Q: The target is CheD, a probable chemoreceptor glutamine deamidase from Archaea.

Target sequence: MGSVVNAVSSSNDANNSKSSRSTIHVKIGELAVSKDLPLTTIVGSCIACCIYDDKNKIAGMAHIMLPTNKRKYSNSNSNNTSNNTGSDTKAKYADTGIKNLIDELIKQGANISNLKAKIVGGARVFVHESDKDMFNIGANNAEKVKEVLKLYGISIVAEDIGGRGGRNVIFDPSTLTVRVKNNGYEKVL

Starting minibinder: NNYLSEEEQKERKIKEKREVYEAIKKEMEEEAEELERELEEVLKELEEAEDDEEERKELEEEAEDIMVELIATYQDIYVHEEFYKELMEEYQ

This is the structural model for those sequences.
């Protein structure tokens, strides 16, 4: 078992005040798997990649920041913290992050053939005059996440991608629904 | 004392949410600061590279990659702040 779960207790959903359930906040570049507690995150240009097994009732979320690792020079601090294969950057990149999330789901009892995905994010939060594609971070993330999920044969059954606004995301393992709040609407995926 | 008034319960909840918010924001700000330092180092190396076209190209690409990551981090800080403000308005 890796230390891929980073549980930050957060009661950020006042509408569930009937019970004081903890949630698992998935920070940028992190992933977590849950059979019970909701998984939460906030994304701008990043992608909340929610993968679940609806038969075994296991849910996971990766908070993906970038499509792939392009850094040529390793920061001595970045990928080699204590027990280091359990780095807090296990989901920073779409290609490795989705693989790591799938691996953790399987460790927790998921069957790869049951896995489905719902993806949220990929906004262009800051308008920028540059026409360089590399600065269209949200669109690049969405494109790569879809490409990687397809390689693993995982269907995307719902998505809320693009636009300009940030999104608050709550993925509930008990219902396998993804609630998305934007500064003008709320959707249930 | 196991009993709290409604006002005390509300104040405790607000404090807990603020502490969680501030901890997450601080981590993102620390990441941004590290990326800023890395960018400064690359830009200094670029100044020192003079006429080595291949080294300059590699350094320019590294700087651009750091800038993309930094912009993504700033966007996440911005949207996190906006949702925190919205949440706190619900408690007023």
């Amino acid at each position: 078992m890796g230390s891929v779960v980073n549980a930050v207790s957060s009661s950020n959903d006042a509408n569930n005040s009937k019970s004081s359930r903890s949630t698992i906040h998935v920070k940028i570049g992190e992933l977590a798997v849950s059979k019970d507690l909701p998984l939460t995150t906030i994304v701008g240009s990043c992608i909340a990649c929610c993968i679940y097994d609806d038969k075994n009732k296991i849910a996971g979320m990766a908070h993906i920041m970038l499509p792939t690792n392009k850094r040529k020079y390793s920061n001595s601090n970045s990928n080699n913290t204590s027990n280091n294969t359990g780095s807090d950057t296990k989901a920073k990149y779409a290609d490795t992050g989705i693989k790591n999330l799938i691996d953790e789901l399987i460790k927790q009892g998921a069957n790869i053939s049951n896995l489905k995905a719902k993806i949220v994010g990929g906004a262009r939060v800051f308008v920028h005059e540059s026409d360089k594609d590399m600065f269209n971070i949200g669109a690049n993330n969405a494109e790569k996440v879809k490409e990687v999920l397809k390689l693993y044969g995982i269907s995307i059954v719902a998505e809320d991608i693009g636009g300009r606004g940030g999104r608050n995301v709550i993925f509930d393992p008990s219902t396998l629904t993804v609630r998305v709040k934007n500064n003008g609407y709320e959707k249930v995926l | 004392n196991n009993y709290l008034s409604e006002e005390e319960q509300k104040e405790r909840k607000i404090k807990e949410k603020r502490e969680v918010y501030e901890a997450i924001k601080k981590e993102m700000e620390e990441e941004a600061e590290e990326l800023e330092r890395e960018l400064e180092e690359v830009l200094k190396e670029l100044e020192e590279a003079e006429d080595d076209e291949e080294e300059r190209k590699e350094l320019e690409e590294e700087a651009e990659d750091i800038m993309v990551e930094l912009i993504a981090t700033y966007q996440d800080i911005y949207v996190h702040e906006e949702f925190y403000k919205e949440l706190m308005e619900e408690y007023q």

A: Every structure and outcome here reflects a computed prediction of the interface, not a laboratory measurement.

Q: How does E34R/T73M alter the binder's interaction with the target?

A: The predicted interaction is enhanced. On the binder's second helix, Thr73 only grazes target Met65, whereas Met73 rests against both Met65 and Ile28. A longer, nonpolar side chain plausibly suits this hydrophobic patch. On the first helix, Glu34 has no lasting contact, and Arg34 sits near the like charge of target Lys92. Met73 therefore seems the likelier source of the gain, though the substitutions are not separated. Both carry forward into the working design.

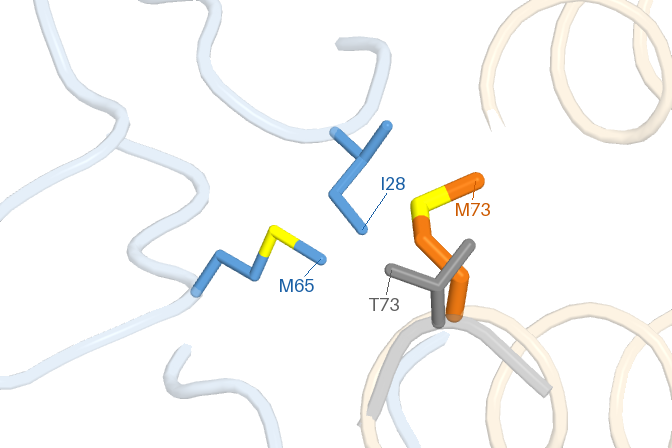
T73M beside target Ile28 and Met65, with the old side chain gray, the new one orange and target residues blue. Here and below, any dashes link polar atoms that lie close in one sampled model; the description keeps to bonds found in a majority of the models.

Q: Does Y74L/F83A make a better, worse or equivalent binder?

A: About equivalent, by prediction, so the working design stands. Binder Leu74 keeps the tyrosine's contact with target Phe126. Binder Phe83 spreads across target Ile42, Gly166, Arg167, Asn168 and Lys181, while Ala83 reaches only Ile42. Neither aromatic ring appears essential, despite the phenylalanine's broad footprint.

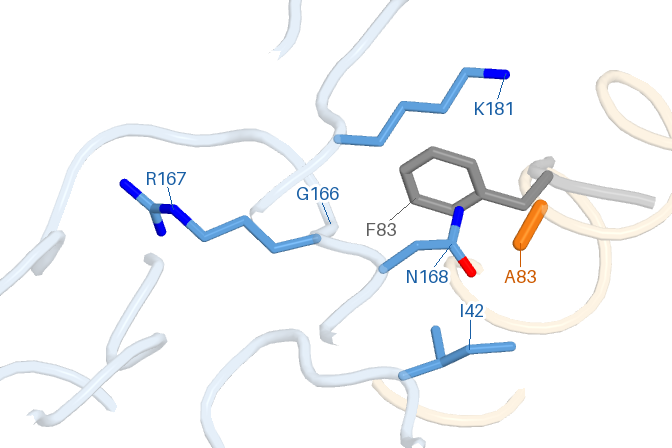
F83A with target Ile42, Gly166, Arg167, Asn168 and Lys181.

Q: Where does V68F/Y74R stand relative to the working design?

A: Far behind in predicted binding, and it is dropped. Binder Val68 meets target Phe135 and Ile137; Phe68 meets Met134 and Ile137. Binder Arg74 hardly reaches target Phe126, where the tyrosine rests, and neighboring binder Gln75 loses hydrogen bonds to target Ser45 and the Phe126 backbone. Arginine may be a poor replacement for nonpolar packing here, but either substitution could contribute.

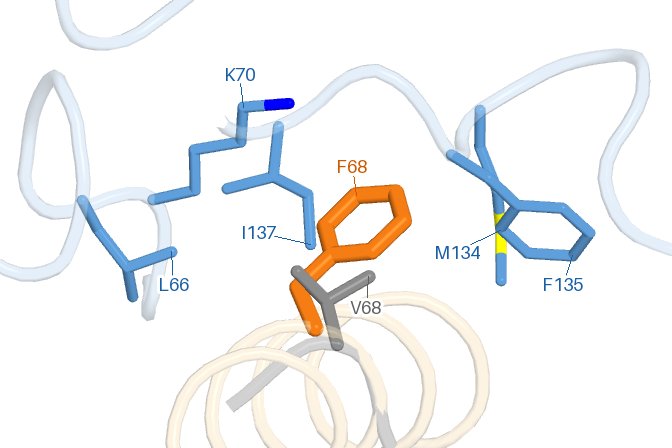
V68F with target Leu66, Lys70, Met134, Phe135 and Ile137.

Q: What does I24Q/E31W do to the interaction?

A: It leaves the modelled interaction essentially unaltered and is not kept. On the binder's first helix, Gln24 lies against target His25 as isoleucine does. Binder Glu31 only brushes target Lys92, while Trp31 covers Ile28, Met65 and Lys92. Binder Glu90 also gains a salt bridge to target Lys181. The contacts do not explain why these additions bring no benefit.

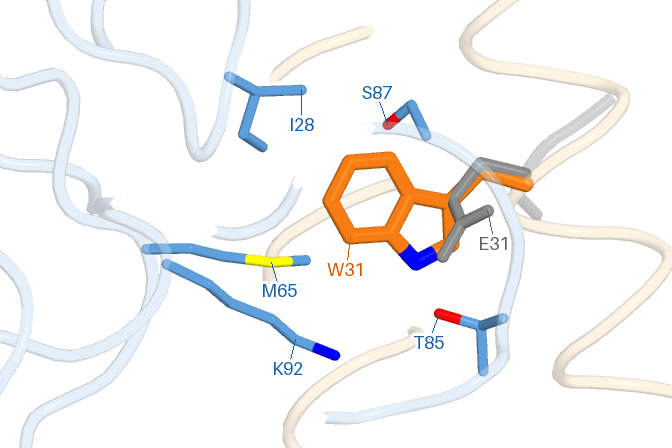
E31W with target Ile28, Met65, Thr85, Ser87 and Lys92.

Q: Is K17R/D65S better, worse or equivalent?

A: It is expected to bind about equally, so nothing carries forward. Binder position 17 has no persistent target contact as either lysine or arginine. Binder Ser65 leans on target Lys70 just as Asp65 does, which suggests that this contact does not need a negative charge.

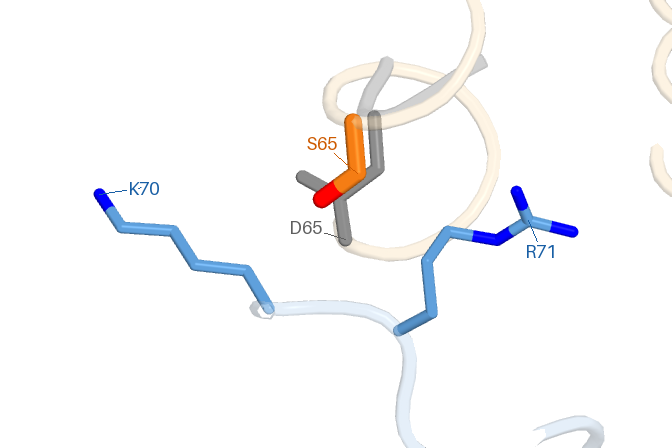
D65S beside target Lys70 and Arg71.

Q: Where does V20I/E69M place against the working design?

A: Far behind in the predictions, and it is set aside. Binder position 20 makes no stable contact with either side chain. Binder Glu69 nestles against target Met65, Leu66 and Lys92 and forms salt bridges with Arg71 and Lys92. Methionine preserves the packing but cannot pair with those charges. The binder shifts, its Ala72 leaves target Met65 and Ile137, and its Gln75 loses a hydrogen bond to the target's Val125 backbone. The salt bridges probably help hold the helix in place.

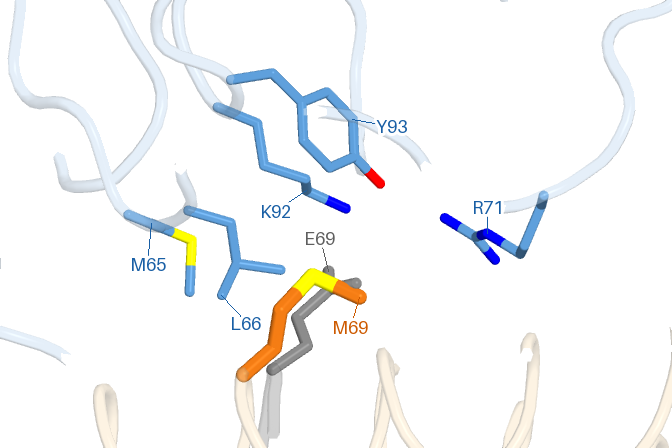
E69M with target Met65, Leu66, Arg71, Lys92 and Tyr93.

Q: How does E62N/M73L change the interaction?

A: The computed interaction is much the same, and the working design stays. Binder Asn62 replaces the glutamate's salt bridge to target Arg71 with a hydrogen bond. Binder Leu73 keeps the methionine's contact with target Met65 but not Ile28. Each substitution preserves part of the original role, which may be enough.

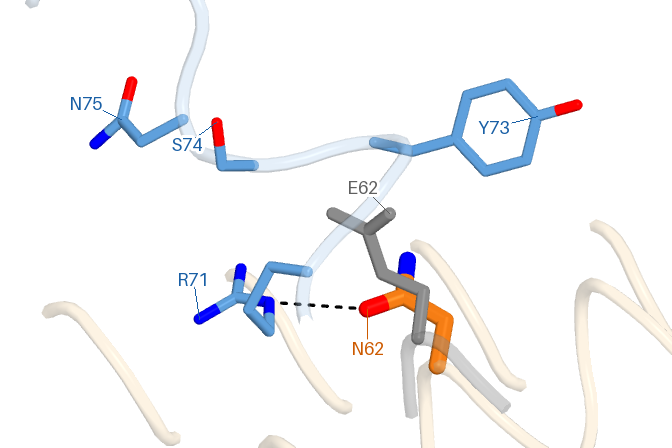
E62N with target Arg71, Tyr73, Ser74 and Asn75.

Q: How does V68W/D76W rate: better, worse or equivalent?

A: A far worse binder, by prediction, and it is discarded. Binder Trp68 retains the valine's partners, target Phe135 and Ile137. Binder Asp76 hydrogen-bonds to target His63 and the Gly44 backbone; Trp76 bonds to the Ile42 backbone instead, and both touch Ile28. The binder moves, separating its Ile24, Glu64 and Ile71 from target His25, Met134 and Phe135, respectively, though its Glu90 gains a salt bridge to target Lys181. Two tryptophans may be too bulky for the original fit.

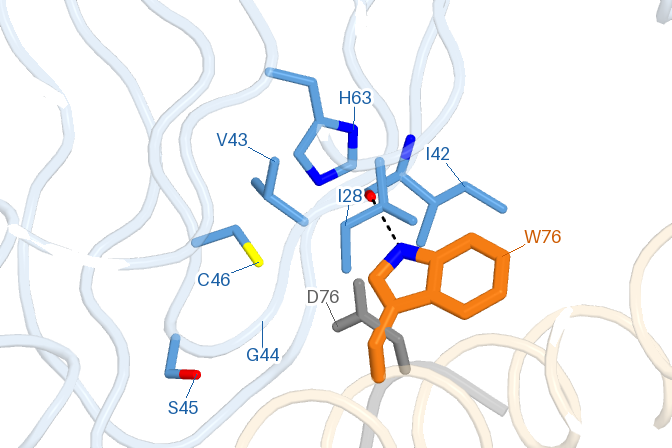
D76W with target Ile28, Ile42 through Cys46, and His63.

Q: How does E69M/M73I compare with the working design?

A: It trails far behind in modelled binding and is not adopted. Binder Ile73 keeps the methionine's contacts with target Ile28 and Met65. Binder Met69 adds packing against target Tyr93 but gives up the salt bridges to Arg71 and Lys92. The binder again shifts, its Asp65 gaining a salt bridge to target Lys70 while its Glu27 loses one to target Lys27. A large drop with two different companion substitutions points toward E69M as the cause.

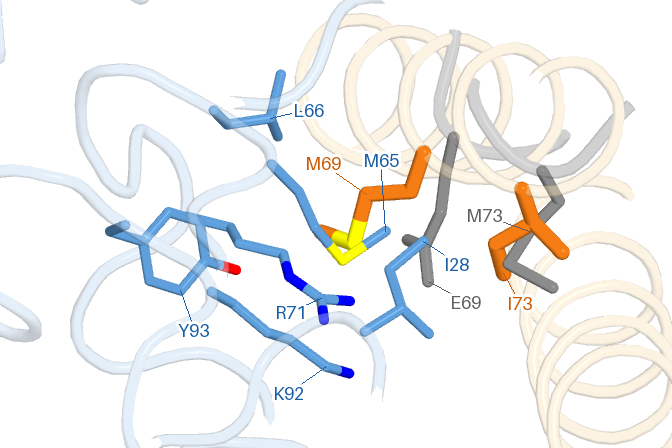
E69M/M73I with target Ile28, Met65, Leu66, Arg71, Lys92 and Tyr93.

Q: What effect does Y21M/V68Y have on the interaction?

A: The predicted interaction is about unchanged, so neither is retained. Binder Met21 just skims target Ile42, where Tyr21 has no regular partner. Binder Tyr68 keeps the valine's contacts with target Phe135 and Ile137, adds Leu66 and hydrogen-bonds to Asn140, while other contacts come and go. Position 68 can thus accommodate a ring, and size alone seems not to explain the designs containing V68F or V68W.

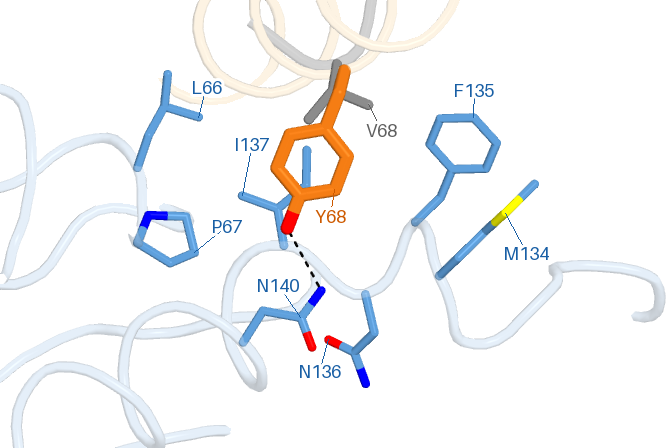
V68Y with target residues including Leu66, Phe135, Ile137 and Asn140.

Q: Is K17A/V20L a better binder, a worse one or an equivalent one?

A: Roughly equivalent in the predictions, leaving the working design as it is. Binder Ala17, like the lysine, has no settled contact. Binder Leu20 grazes target His25, a little more than valine manages, and binder Leu59 picks up target Tyr73. Both substituted positions appear peripheral to the interface.

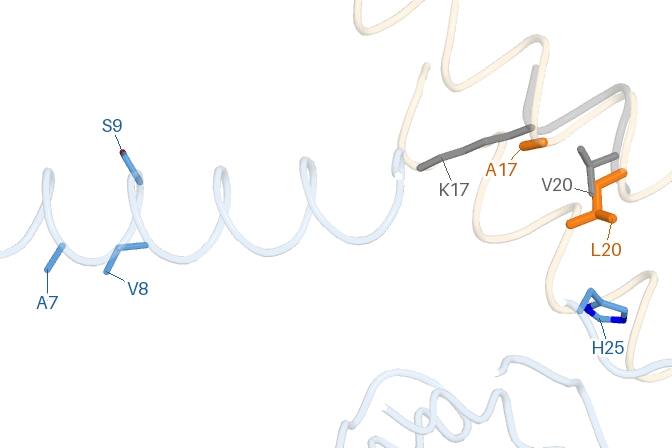
K17A/V20L with target Ala7, Val8, Ser9 and His25.

Q: Where does Y21L/E64M stand?

A: About level with the working design in computed binding, and it is not carried forward. Binder position 21 goes from no lasting contact to a faint one with target Ile42. Binder Met64 extends the glutamate's packing on target Met134 to Phe135. Elsewhere, binder Asp76 replaces Gln75 as a hydrogen-bond partner of target Ser45 and loses touch with target Ile28. The small gains and losses may cancel.

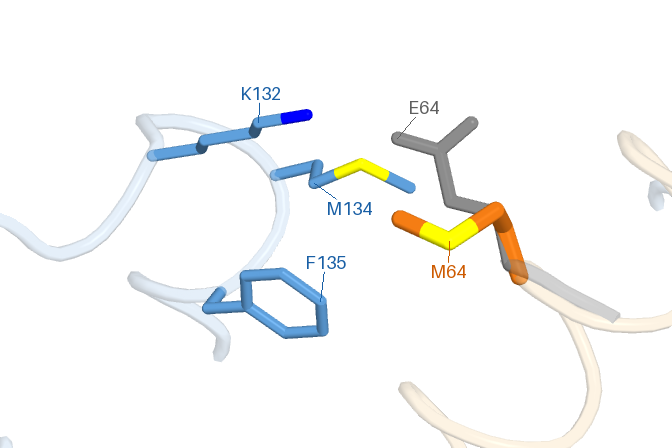
E64M with target Lys132, Met134 and Phe135.

Q: How does E69W/I71S alter the interaction?

A: The predicted interaction is greatly diminished, and the pair is dropped. Binder Trp69 keeps the glutamate's packing and adds target Tyr93, but forfeits the salt bridges to Arg71 and Lys92. Binder Ile71 sits against target Phe135 and Ile137, whereas the small, polar serine scarcely reaches Ile137. Binder Gln75 also loses hydrogen bonds to target Ser45 and the Phe126 backbone. Lost charge pairing and lost hydrophobic contact may both matter.

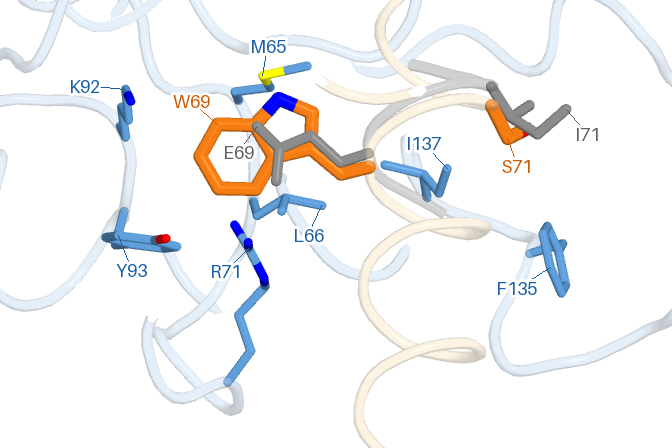
E69W/I71S with target residues including Arg71, Lys92, Tyr93, Phe135 and Ile137.

Q: And E38K/Q75K: better, worse or equivalent?

A: A worse binder, by prediction, so it is not kept. Binder Glu38 forms a salt bridge with target Arg71, while Lys38 finds no stable partner, and binder Glu69 loses its bridge to that arginine too. Binder Lys75 still lies against target Val125 and Phe126. However, it trades the glutamine's hydrogen bonds to their backbones and to target Ser45 for one to the Arg124 backbone and a salt bridge with Glu129. These new interactions apparently do not cover the combined losses.

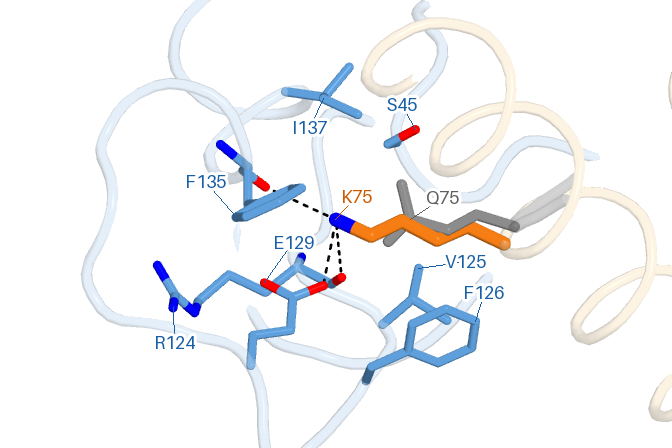
Q75K with target residues including Ser45, Arg124, Val125, Phe126 and Glu129.

Q: Where does D76Q/F83A stand relative to the working design?

A: Ahead in predicted binding, and it becomes the working design. Binder Gln76 stays against target Ile28 and exchanges the aspartate's hydrogen bonds to His63 and the Gly44 backbone for one to the Ile42 backbone. Binder Ala83 keeps only target Ile42 from the phenylalanine's footprint. Binder Ile24 gains contact with target Lys27, while some contacts lapse, including binder Gln75's bond to the target's Val125 backbone.

Since F83A makes little difference alongside Y74L, D76Q is the likelier contributor, though it never appears alone. Tryptophan makes the same backbone bond in a far poorer design, so that bond is not a sufficient explanation. Glutamine may simply supply it with less bulk.

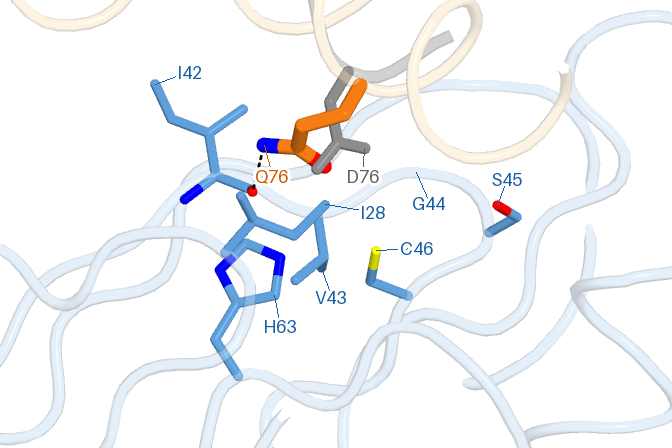
D76Q with target Ile28, Ile42 through Cys46, and His63.

Q: Which design is best overall?

A: The one carrying E34R/T73M/D76Q/F83A. It is predicted to bind far better than the starting design, and its interface is modelled with confidence.

Final sequence: NNYLSEEEQKERKIKEKREVYEAIKKEMEEEAERLERELEEVLKELEEAEDDEEERKELEEEAEDIMVELIAMYQQIYVHEEAYKELMEEYQ

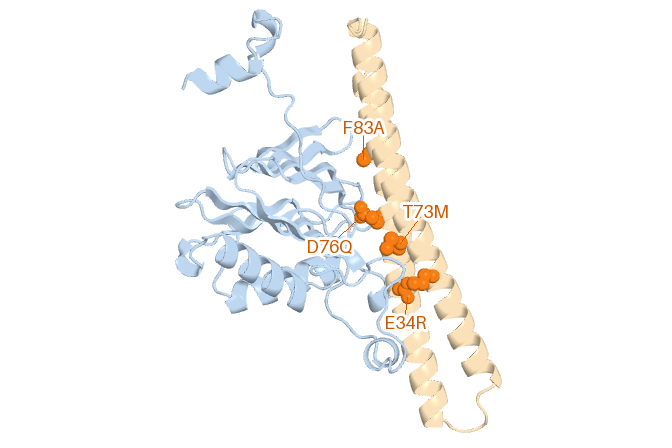
The final complex, with the target pale blue, the binder pale orange and side chains that differ from the start as orange spheres.

Q: What does this target want from a binder?

A: The predictions favor an interface carried mainly by the binder's second helix, with nonpolar side chains facing nonpolar patches. Binder Val68 and Ile71 meet target Phe135 and Ile137, binder Ala72 and Met73 meet target Met65, and binder Tyr74, Tyr78 and Val79 cover the region of target Val125 and Phe126. There is some latitude: tyrosine at binder position 68 and leucine at 73 or 74 are tolerated, and alanine suffices at 83.

They also favor specific polar partners. Binder Glu69 pairs with target Arg71 and Lys92, and every design replacing it fares far worse. Binder Glu38 adds another acid beside that arginine, while glutamines at binder positions 75 and 76 offer hydrogen bonds to target Ser45 and the Ile42 backbone.

Because the substitutions come in pairs, individual preferences remain inferences. The predictions argue most consistently against a hydrophobic replacement for binder Glu69, and they also disfavor lysines at 38 and 75 together, tryptophans at 68 and 76 together, and Phe68 combined with Arg74.